User: The target is a SnoaL-like domain-containing protein from Alphaproteobacteria.

Target sequence: MADIRDITAAYVAAFDARDLDKVSRFFAEDFELTDPKVSALSPKRDVIAYIKELFDANDNLSFVAHRILADSNASVIHFTLTLGETVLDGVDLITWDGEQMTSMHAYLVPRS

Starting minibinder: KNSFAEEFAEFFKGKGEGESEEMAEYNERQKRAAEDMIRQLRIRREEIRRRAEKGKMNKEEKEEKLEFLDEVEEIIEELMEKMEEMEEEIEKKQ

The predicted pose of the binder on its target:
């Protein structure tokens, strides 16, 4: 059985690489994303479109995990997300069903 | 209409401009969500303790789960400190 921490790290790497195909493989069909701008964005197709726009709009994008925590079917990413000139500190709280992500709640704060 | 991603990026790219009211509202909603999450983590801590006392969880598993919850709470509290700094910064621009 794959370690949820390792799977979460693989997600981070795919996102940092702007590899939309690999990122999309982590999402369950009914995946829901909640962040400051969206609440329970679903299904997977709509989340992928949201991420694609993010990748397309930002030439300088990076996603760096400072810490990844995992327990049972949950993981937490403490990260820095760079979108062009904007730098955000954040936390993702993730639930999994096997190797597929079912929900993510993101907290984001711009760095001064 | 703009896509969700465009609005998301524009929301954060306006740092230092006339978007202070939107950032303040976002920050307040996020602070409330973070406080609720901490409350939920503490409820889960009590649940873990109860299950261990009833013998449904060995000592090692209990300690691992409590450590996970403690570490998650610490990370969220650190982010809440940055939310407070953001609130102060917005107030200074007024």
């Amino acid at each position: 059985m794959a370690d949820i921490r390792d799977i979460t790290a693989a997600y981070v790497a795919a996102f940092d690489a702007r590899d939309l195909d690999k990122v999309s493989r982590f999402f369950a069909e009914d995946f829901e994303l909640t962040d400051p701008k969206v609440s329970a964005l679903s299904p997977k197709r709509d989340v992928i479109a949201y991420i694609k726009e993010l990748f397309d709009a930002n030439d300088n994008l990076s996603f760096v995990a400072h810490r990844i925590l995992a327990d049972s079917n949950a993981s937490v990413i403490h990260f820095t997300l760079t979108l062009g000139e904007t730098v955000l500190d954040g936390v993702d709280l993730i639930t999994w069903d096997g190797e597929q992500m079912t929900s993510m709640h993101a907290y984001l704060v711009p760095r001064s | 209409k703009n896509s969700f991603a465009e609005e998301f990026a524009e929301f954060f790219k306006g740092k230092g401009e006339g978007e202070s009211e939107e950032m303040a509202e976002y920050n307040e909603r996020q602070k409330r969500a973070a406080e609720d999450m901490i409350r939920q983590l503490r409820i889960r801590r009590e649940e873990i303790r109860r299950r261990a006392e009833k013998g449904k969880m060995n000592k090692e598993e209990k300690e691992e789960k409590l450590e996970f919850l403690d570490e998650v709470e610490e990370i969220i509290e650190e982010l809440m400190e940055k939310m407070e700094e953001m609130e102060e910064e917005i107030e200074k621009k007024q």

Expert: All structures and effects on binding here are computed predictions, presumably reasonable but not measured.

User: What is your best estimate: does F8Y+A9Q+K82E strengthen, weaken or preserve binding?

Expert: Weakens it greatly, by this prediction. Binder Glu82 replaces a salt bridge to target Asp89 with a like-charge pairing. Tyr8 keeps target Leu108 but loses Lys37 and Leu83, while Gln9 hydrogen-bonds to target Asn58 and the Leu83 backbone. Repulsion and lost packing may both contribute.

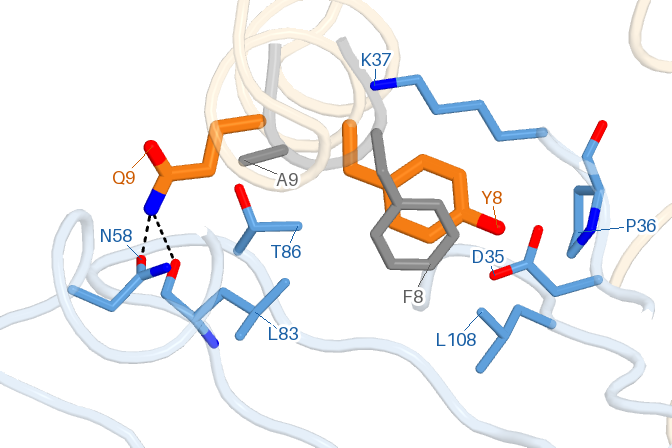
F8Y and A9Q near target Lys37, Asn58, Leu83 and Leu108, with old side chains gray, new ones orange and target residues blue. In every panel, a dashed line is a polar contact in that particular model; the text goes by what most predictions agree on, which may be fewer bonds.

User: Rate Y26T: helps, hurts, or neutral?

Expert: Helps, as predicted, and this design becomes the reference that later steps build on. The smaller Thr26 still touches target Pro36 but gives up tyrosine's hydrogen bond to the Leu108 backbone. Binder Gln30 moves its packing from target Tyr107 to Pro36. These contacts don't clearly explain the gain.

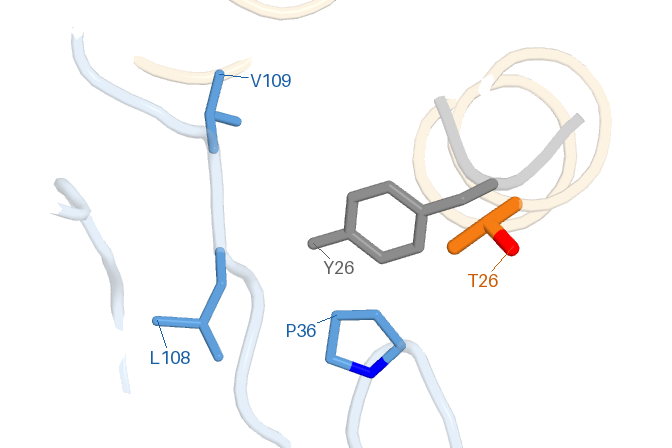
Y26T beside target Pro36 and Leu108.

User: Does L79M hurt binding?

Expert: Yes, it hurts predicted binding, so the reference stays. Met79 loses target Val91 and the binder shifts. Binder Met37 gains contacts, but Lys65 and Phe68 lose some of their hold on target Ala70 through Ser72.

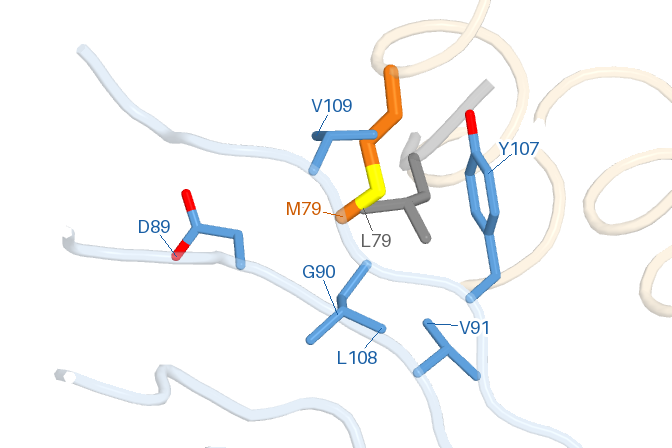
L79M among target Asp89, Val91 and Tyr107.

User: Weaker or stronger with K65H?

Expert: Neither, in the prediction, and Lys65 stays. His65 exchanges a salt bridge to target Asp71 and a hydrogen bond to Ser72 for packing and hydrogen bonding with Asp71, apparently an even trade.

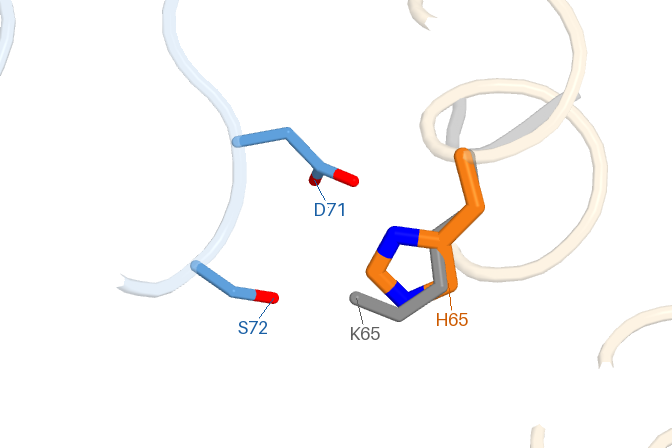
K65H beside target Asp71 and Ser72.

User: What is your estimate for S3H+E71W+V72E?

Expert: Predicted binding weakens sharply. His3 finds no steady partner, Trp71 spreads from target Leu69 onto Arg67, Val76 and His78, and the binder moves. Glu72 puts a charge against the target's hydrophobic Val76 and Leu93, a plausible but untested cause.

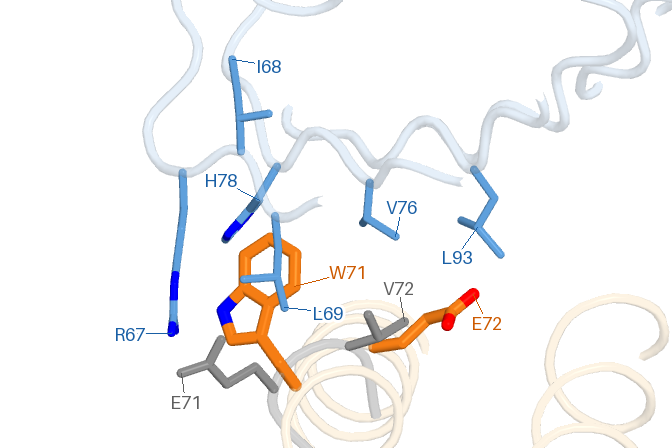
E71W and V72E near target Leu69, Val76 and Leu93.

User: How would you rate F11L+E25K+M37H?

Expert: It is predicted to help and becomes the reference. Met37 touched only target Leu93; His37 adds His105 and Tyr107, hydrogen-bonding to the tyrosine. As the binder resettles, its Gln30, Ala33 and Ala34 also engage that tyrosine. Leu11 meets target Pro36, while Lys25 has no lasting contact. The histidine looks useful, but its share is unknown.

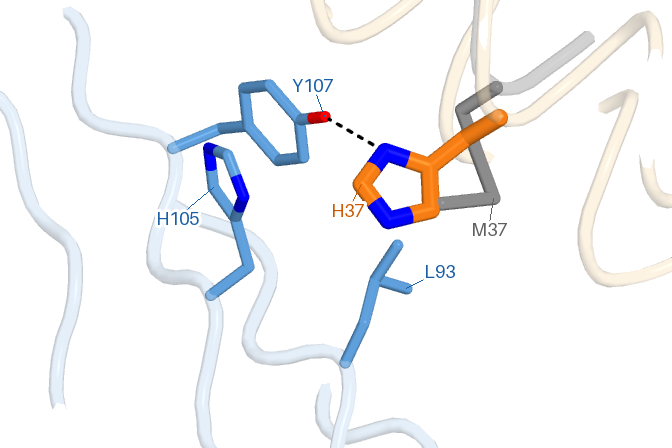
M37H among target Leu93, His105 and Tyr107.

User: Does A5L+A34W+I75W hurt?

Expert: Yes, modelled binding suffers. Leu5 packs against target Ala57, Asn58 and Leu83, Trp34 keeps alanine's contacts with target Tyr107, and Trp75 adds target Arg67 and Val76. The added contacts don't explain the decline, though the bulk may fit poorly.

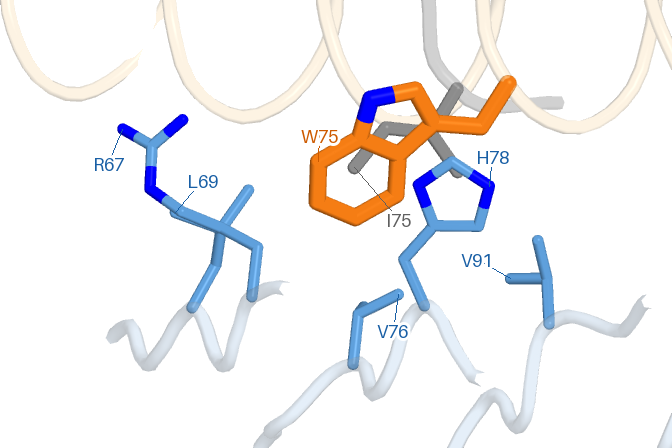
I75W among target Arg67, Val76, His78 and Val91.

User: Weaker or stronger with A9T+Q30Y+L79Y?

Expert: Much weaker, by prediction. Tyr79 loses target Asp89, Gly90 and Val91, Tyr30 bonds to the target backbone at Ala106 instead of Leu108, and Thr9 only grazes target Thr86. The rings may be too large for these sites.

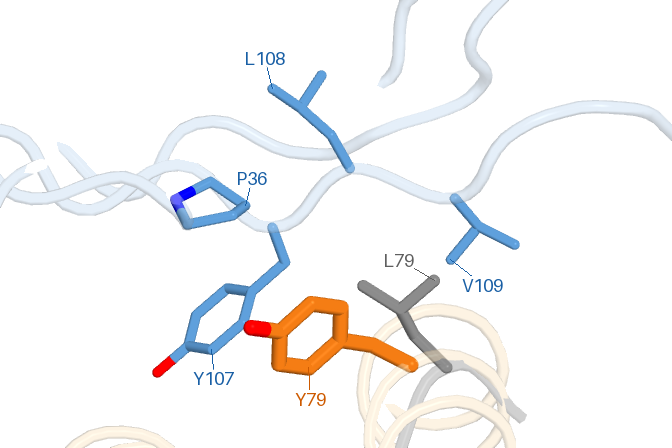
L79Y near target Tyr107 and Val109, with the old binder laid onto the new pose.

User: Does V72W strengthen, weaken or preserve binding?

Expert: Weakens it greatly, as computed. Trp72 keeps target Val76 and reaches Leu93, while binder Leu79 loses target Gly90. Taken with the earlier glutamate, this suggests a site suited to a small hydrophobic side chain.

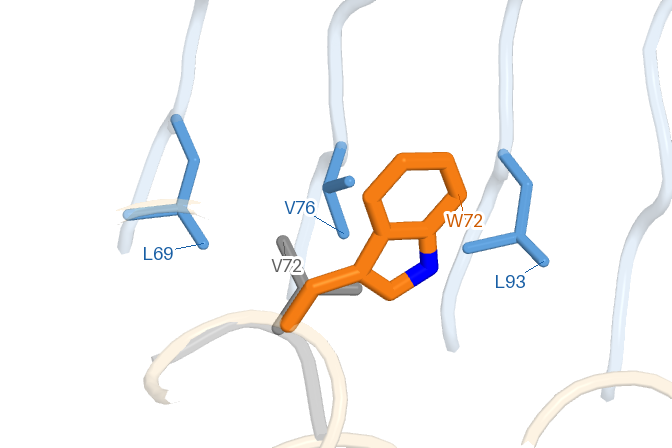
V72W beside target Val76 and Leu93.

User: Rate E78D: helps, hurts, or neutral?

Expert: Neutral in the prediction, and not kept. Glu78 only brushes target His78, so the shorter aspartate probably has little to lose by falling out of reach.

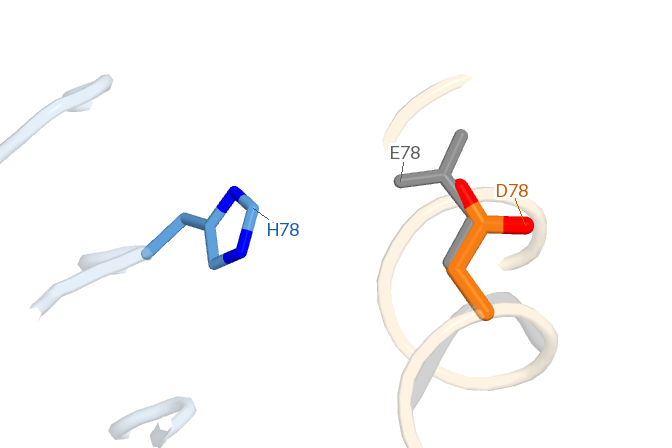
E78D near target His78.

User: Does F68Y+I75K+E89Q hurt?

Expert: No, predicted binding is essentially unchanged, and the reference stands. Tyr68 preserves the ring's packing against target Leu69, Ala70 and Asp71. Lys75 keeps target His78 but trades Leu69 and Val91 for Arg67. Binder Gln89 loses only a faint touch on target Ser112.

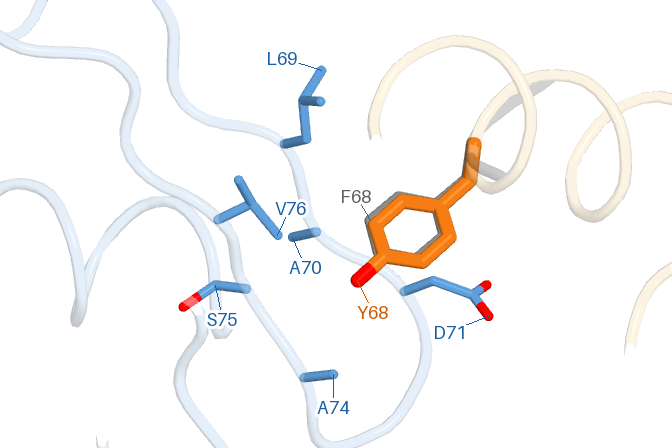
F68Y against target Leu69, Ala70 and Asp71.

User: Weaker or stronger with F4P?

Expert: Neither, as modelled, so Phe4 stays. Pro4 retains target Tyr50 but releases Lys37, Glu53 and Leu54. Binder Ala5 picks up that glutamate and leucine, which may compensate.

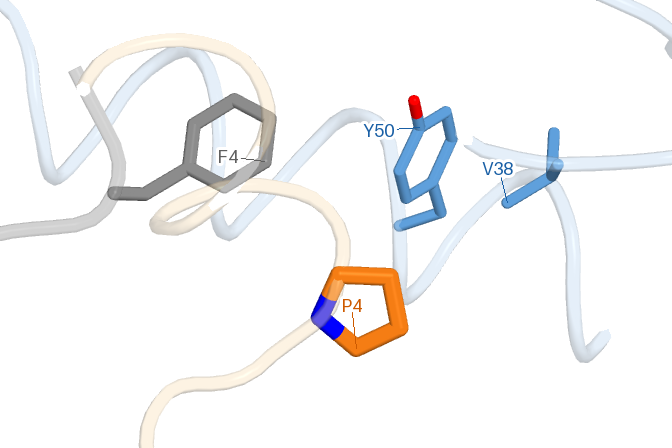
F4P near target Val38 and Tyr50, with the old binder laid onto the new pose.

User: What is your estimate for L79M on the current reference?

Expert: It preserves predicted binding but isn't adopted. This time Met79 keeps all of leucine's partners, including target Val91, and adds Leu108. The substitution's effect seems to depend on the surrounding design.

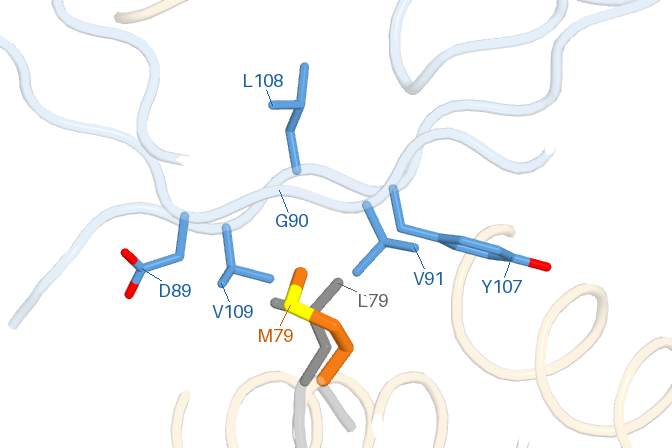
L79M among target Val91, Tyr107 and Leu108.

User: How does S3T+E71I+M86Q rate?

Expert: Neutral by prediction, leaving the reference in place. Ile71 replaces a salt bridge to target Arg67 with packing, suggesting the charge is dispensable. Gln86 keeps target Pro110 but loses Val109, and Thr3, like serine, merely skims target Ala57.

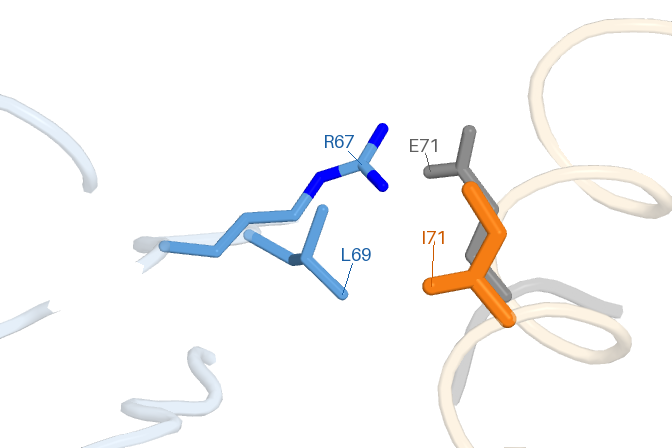
E71I beside target Arg67 and Leu69.

User: Does E7D+K13R+K82R hurt?

Expert: No, expected binding is about the same, and nothing carries forward. The shorter Asp7 loses a salt bridge to target Lys37, while Arg13 gains a hydrogen bond to target Thr86. Arg82 maintains the bridge to target Asp89 and bonds to the Pro110 backbone. Gains and losses may cancel.

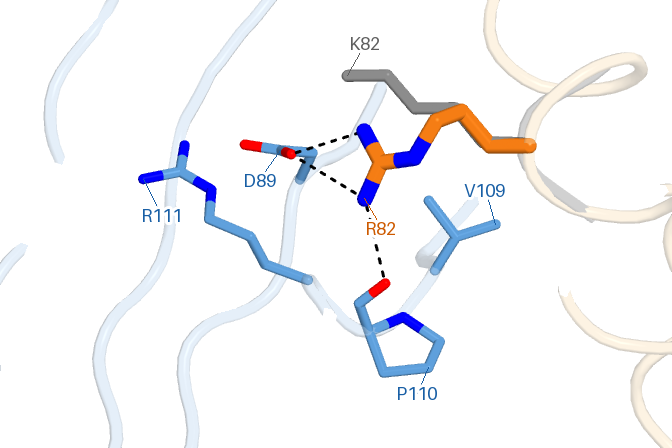
K82R near target Asp89, Val109 and Pro110.

User: Weaker or stronger with S3T+Q30W+E71D?

Expert: Weaker, in the prediction. Thr3 remains peripheral and Asp71 still pairs with target Arg67. Trp30 keeps the backbone bond to target Leu108 but trades Pro36 for Val109. Target Tyr107 loses its hydrogen bond with binder Ala34 and its packing with Leu79, perhaps through crowding by the tryptophan.

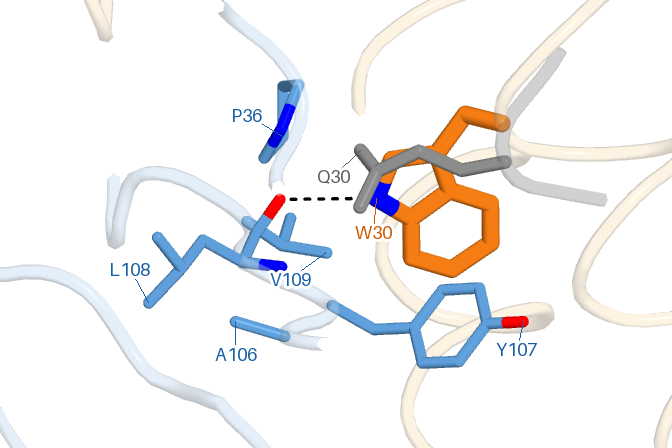
Q30W among target Pro36, Tyr107 and Leu108.

User: What do you expect from F4L+F68M+L79Y?

Expert: Far weaker predicted binding. Leu4 disengages, Met68 leaves target Ala70 and Asp71 for Arg67, Val76 and His78, and Tyr79 again loses target Asp89 through Val91. The binder shifts, breaking its Gln30 bond to target Leu108. Both designs with Tyr79 fare badly, though neither isolates it.

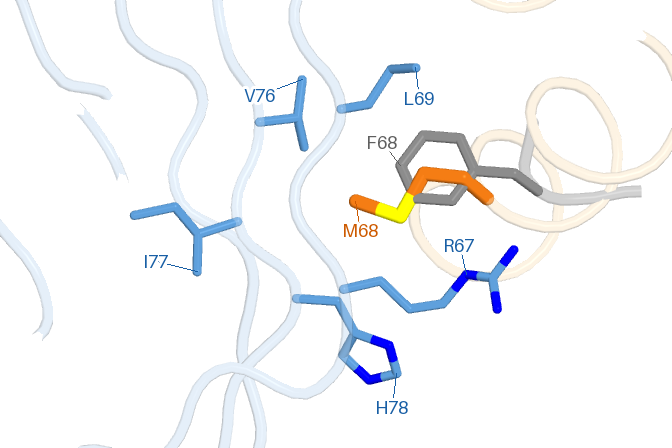
F68M near target Leu69, Val76 and His78, with the old binder laid onto the new pose.

User: Rate M23V+A33S+E89T: helps, hurts, or neutral?

Expert: Neutral, as computed, so the reference holds. The hydroxyl of Ser33 adds hydrogen bonds to target His105 and Tyr107, perhaps only repaying the cost of shedding water. Binder Val23 and Thr89 give up marginal contacts.

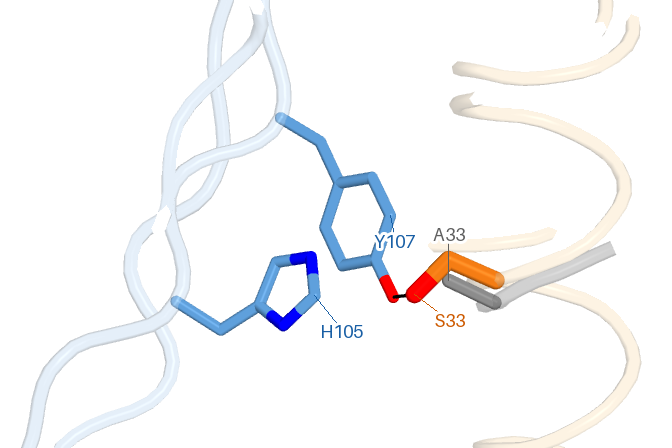
A33S beside target His105 and Tyr107.

User: Does F4P+A9L+L79M hurt?

Expert: No, it is predicted to help, and it becomes the reference. Leu9 packs against target Leu54, whereas alanine met Thr86. Pro4 keeps only target Tyr50, but binder Ser3 and Ala5 now engage target Glu53, and Met79 adds target Leu108. F4P and L79M are each neutral on the same reference, which points to A9L or to the combination.

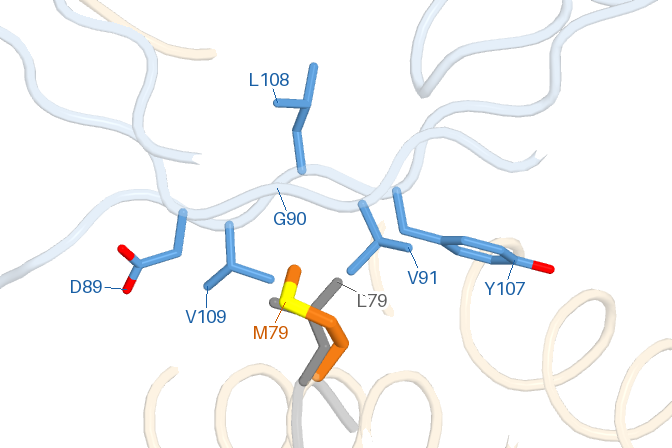
L79M among target Asp89, Val91, Leu108 and Val109.

User: Which design is best overall, and what does this target want?

Expert: The best carries F4P+A9L+F11L+E25K+Y26T+M37H+L79M and is predicted to bind far better than the start.

Final sequence: KNSPAEEFLELFKGKGEGESEEMAKTNERQKRAAEDHIRQLRIRREEIRRRAEKGKMNKEEKEEKLEFLDEVEEIIEEMMEKMEEMEEEIEKKQ

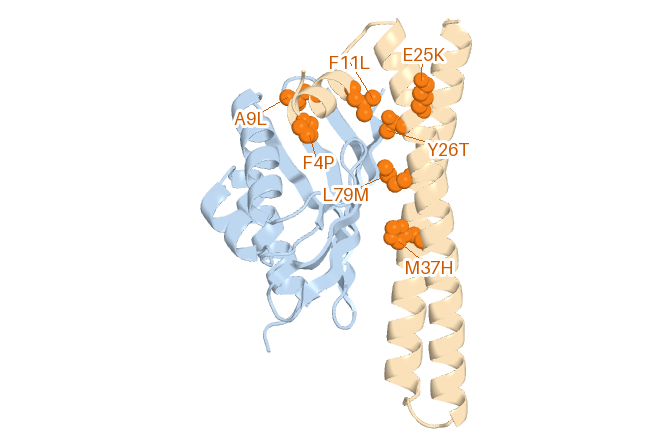
The final complex, with the target pale blue, the binder pale orange and side chains that differ from the start as orange spheres.

On the binder's first helix, the predictions favor hydrophobic packing, with Phe8, Leu9 and Phe12 together covering target Leu54, Leu88 and Leu108. On the second, they favor threonine over tyrosine at 26, Gln30 bonding to the target's Leu108 backbone, and small residues at 33 and 34 joining His37 around target Tyr107.

On the third helix, they favor an aromatic ring at 68 against target Leu69 through Asp71, a compact valine at 72 against target Val76, leucine or methionine at 79 near target Val91, and a positive charge at 82 facing target Asp89. Binder positions 65, 71 and 78 tolerate some change.

The predictions disfavor tryptophan at binder position 72 most clearly. Combined substitutions also argue against glutamate at 72 or 82 and large aromatics at 30, 34, 75 or 79, even where these add contacts.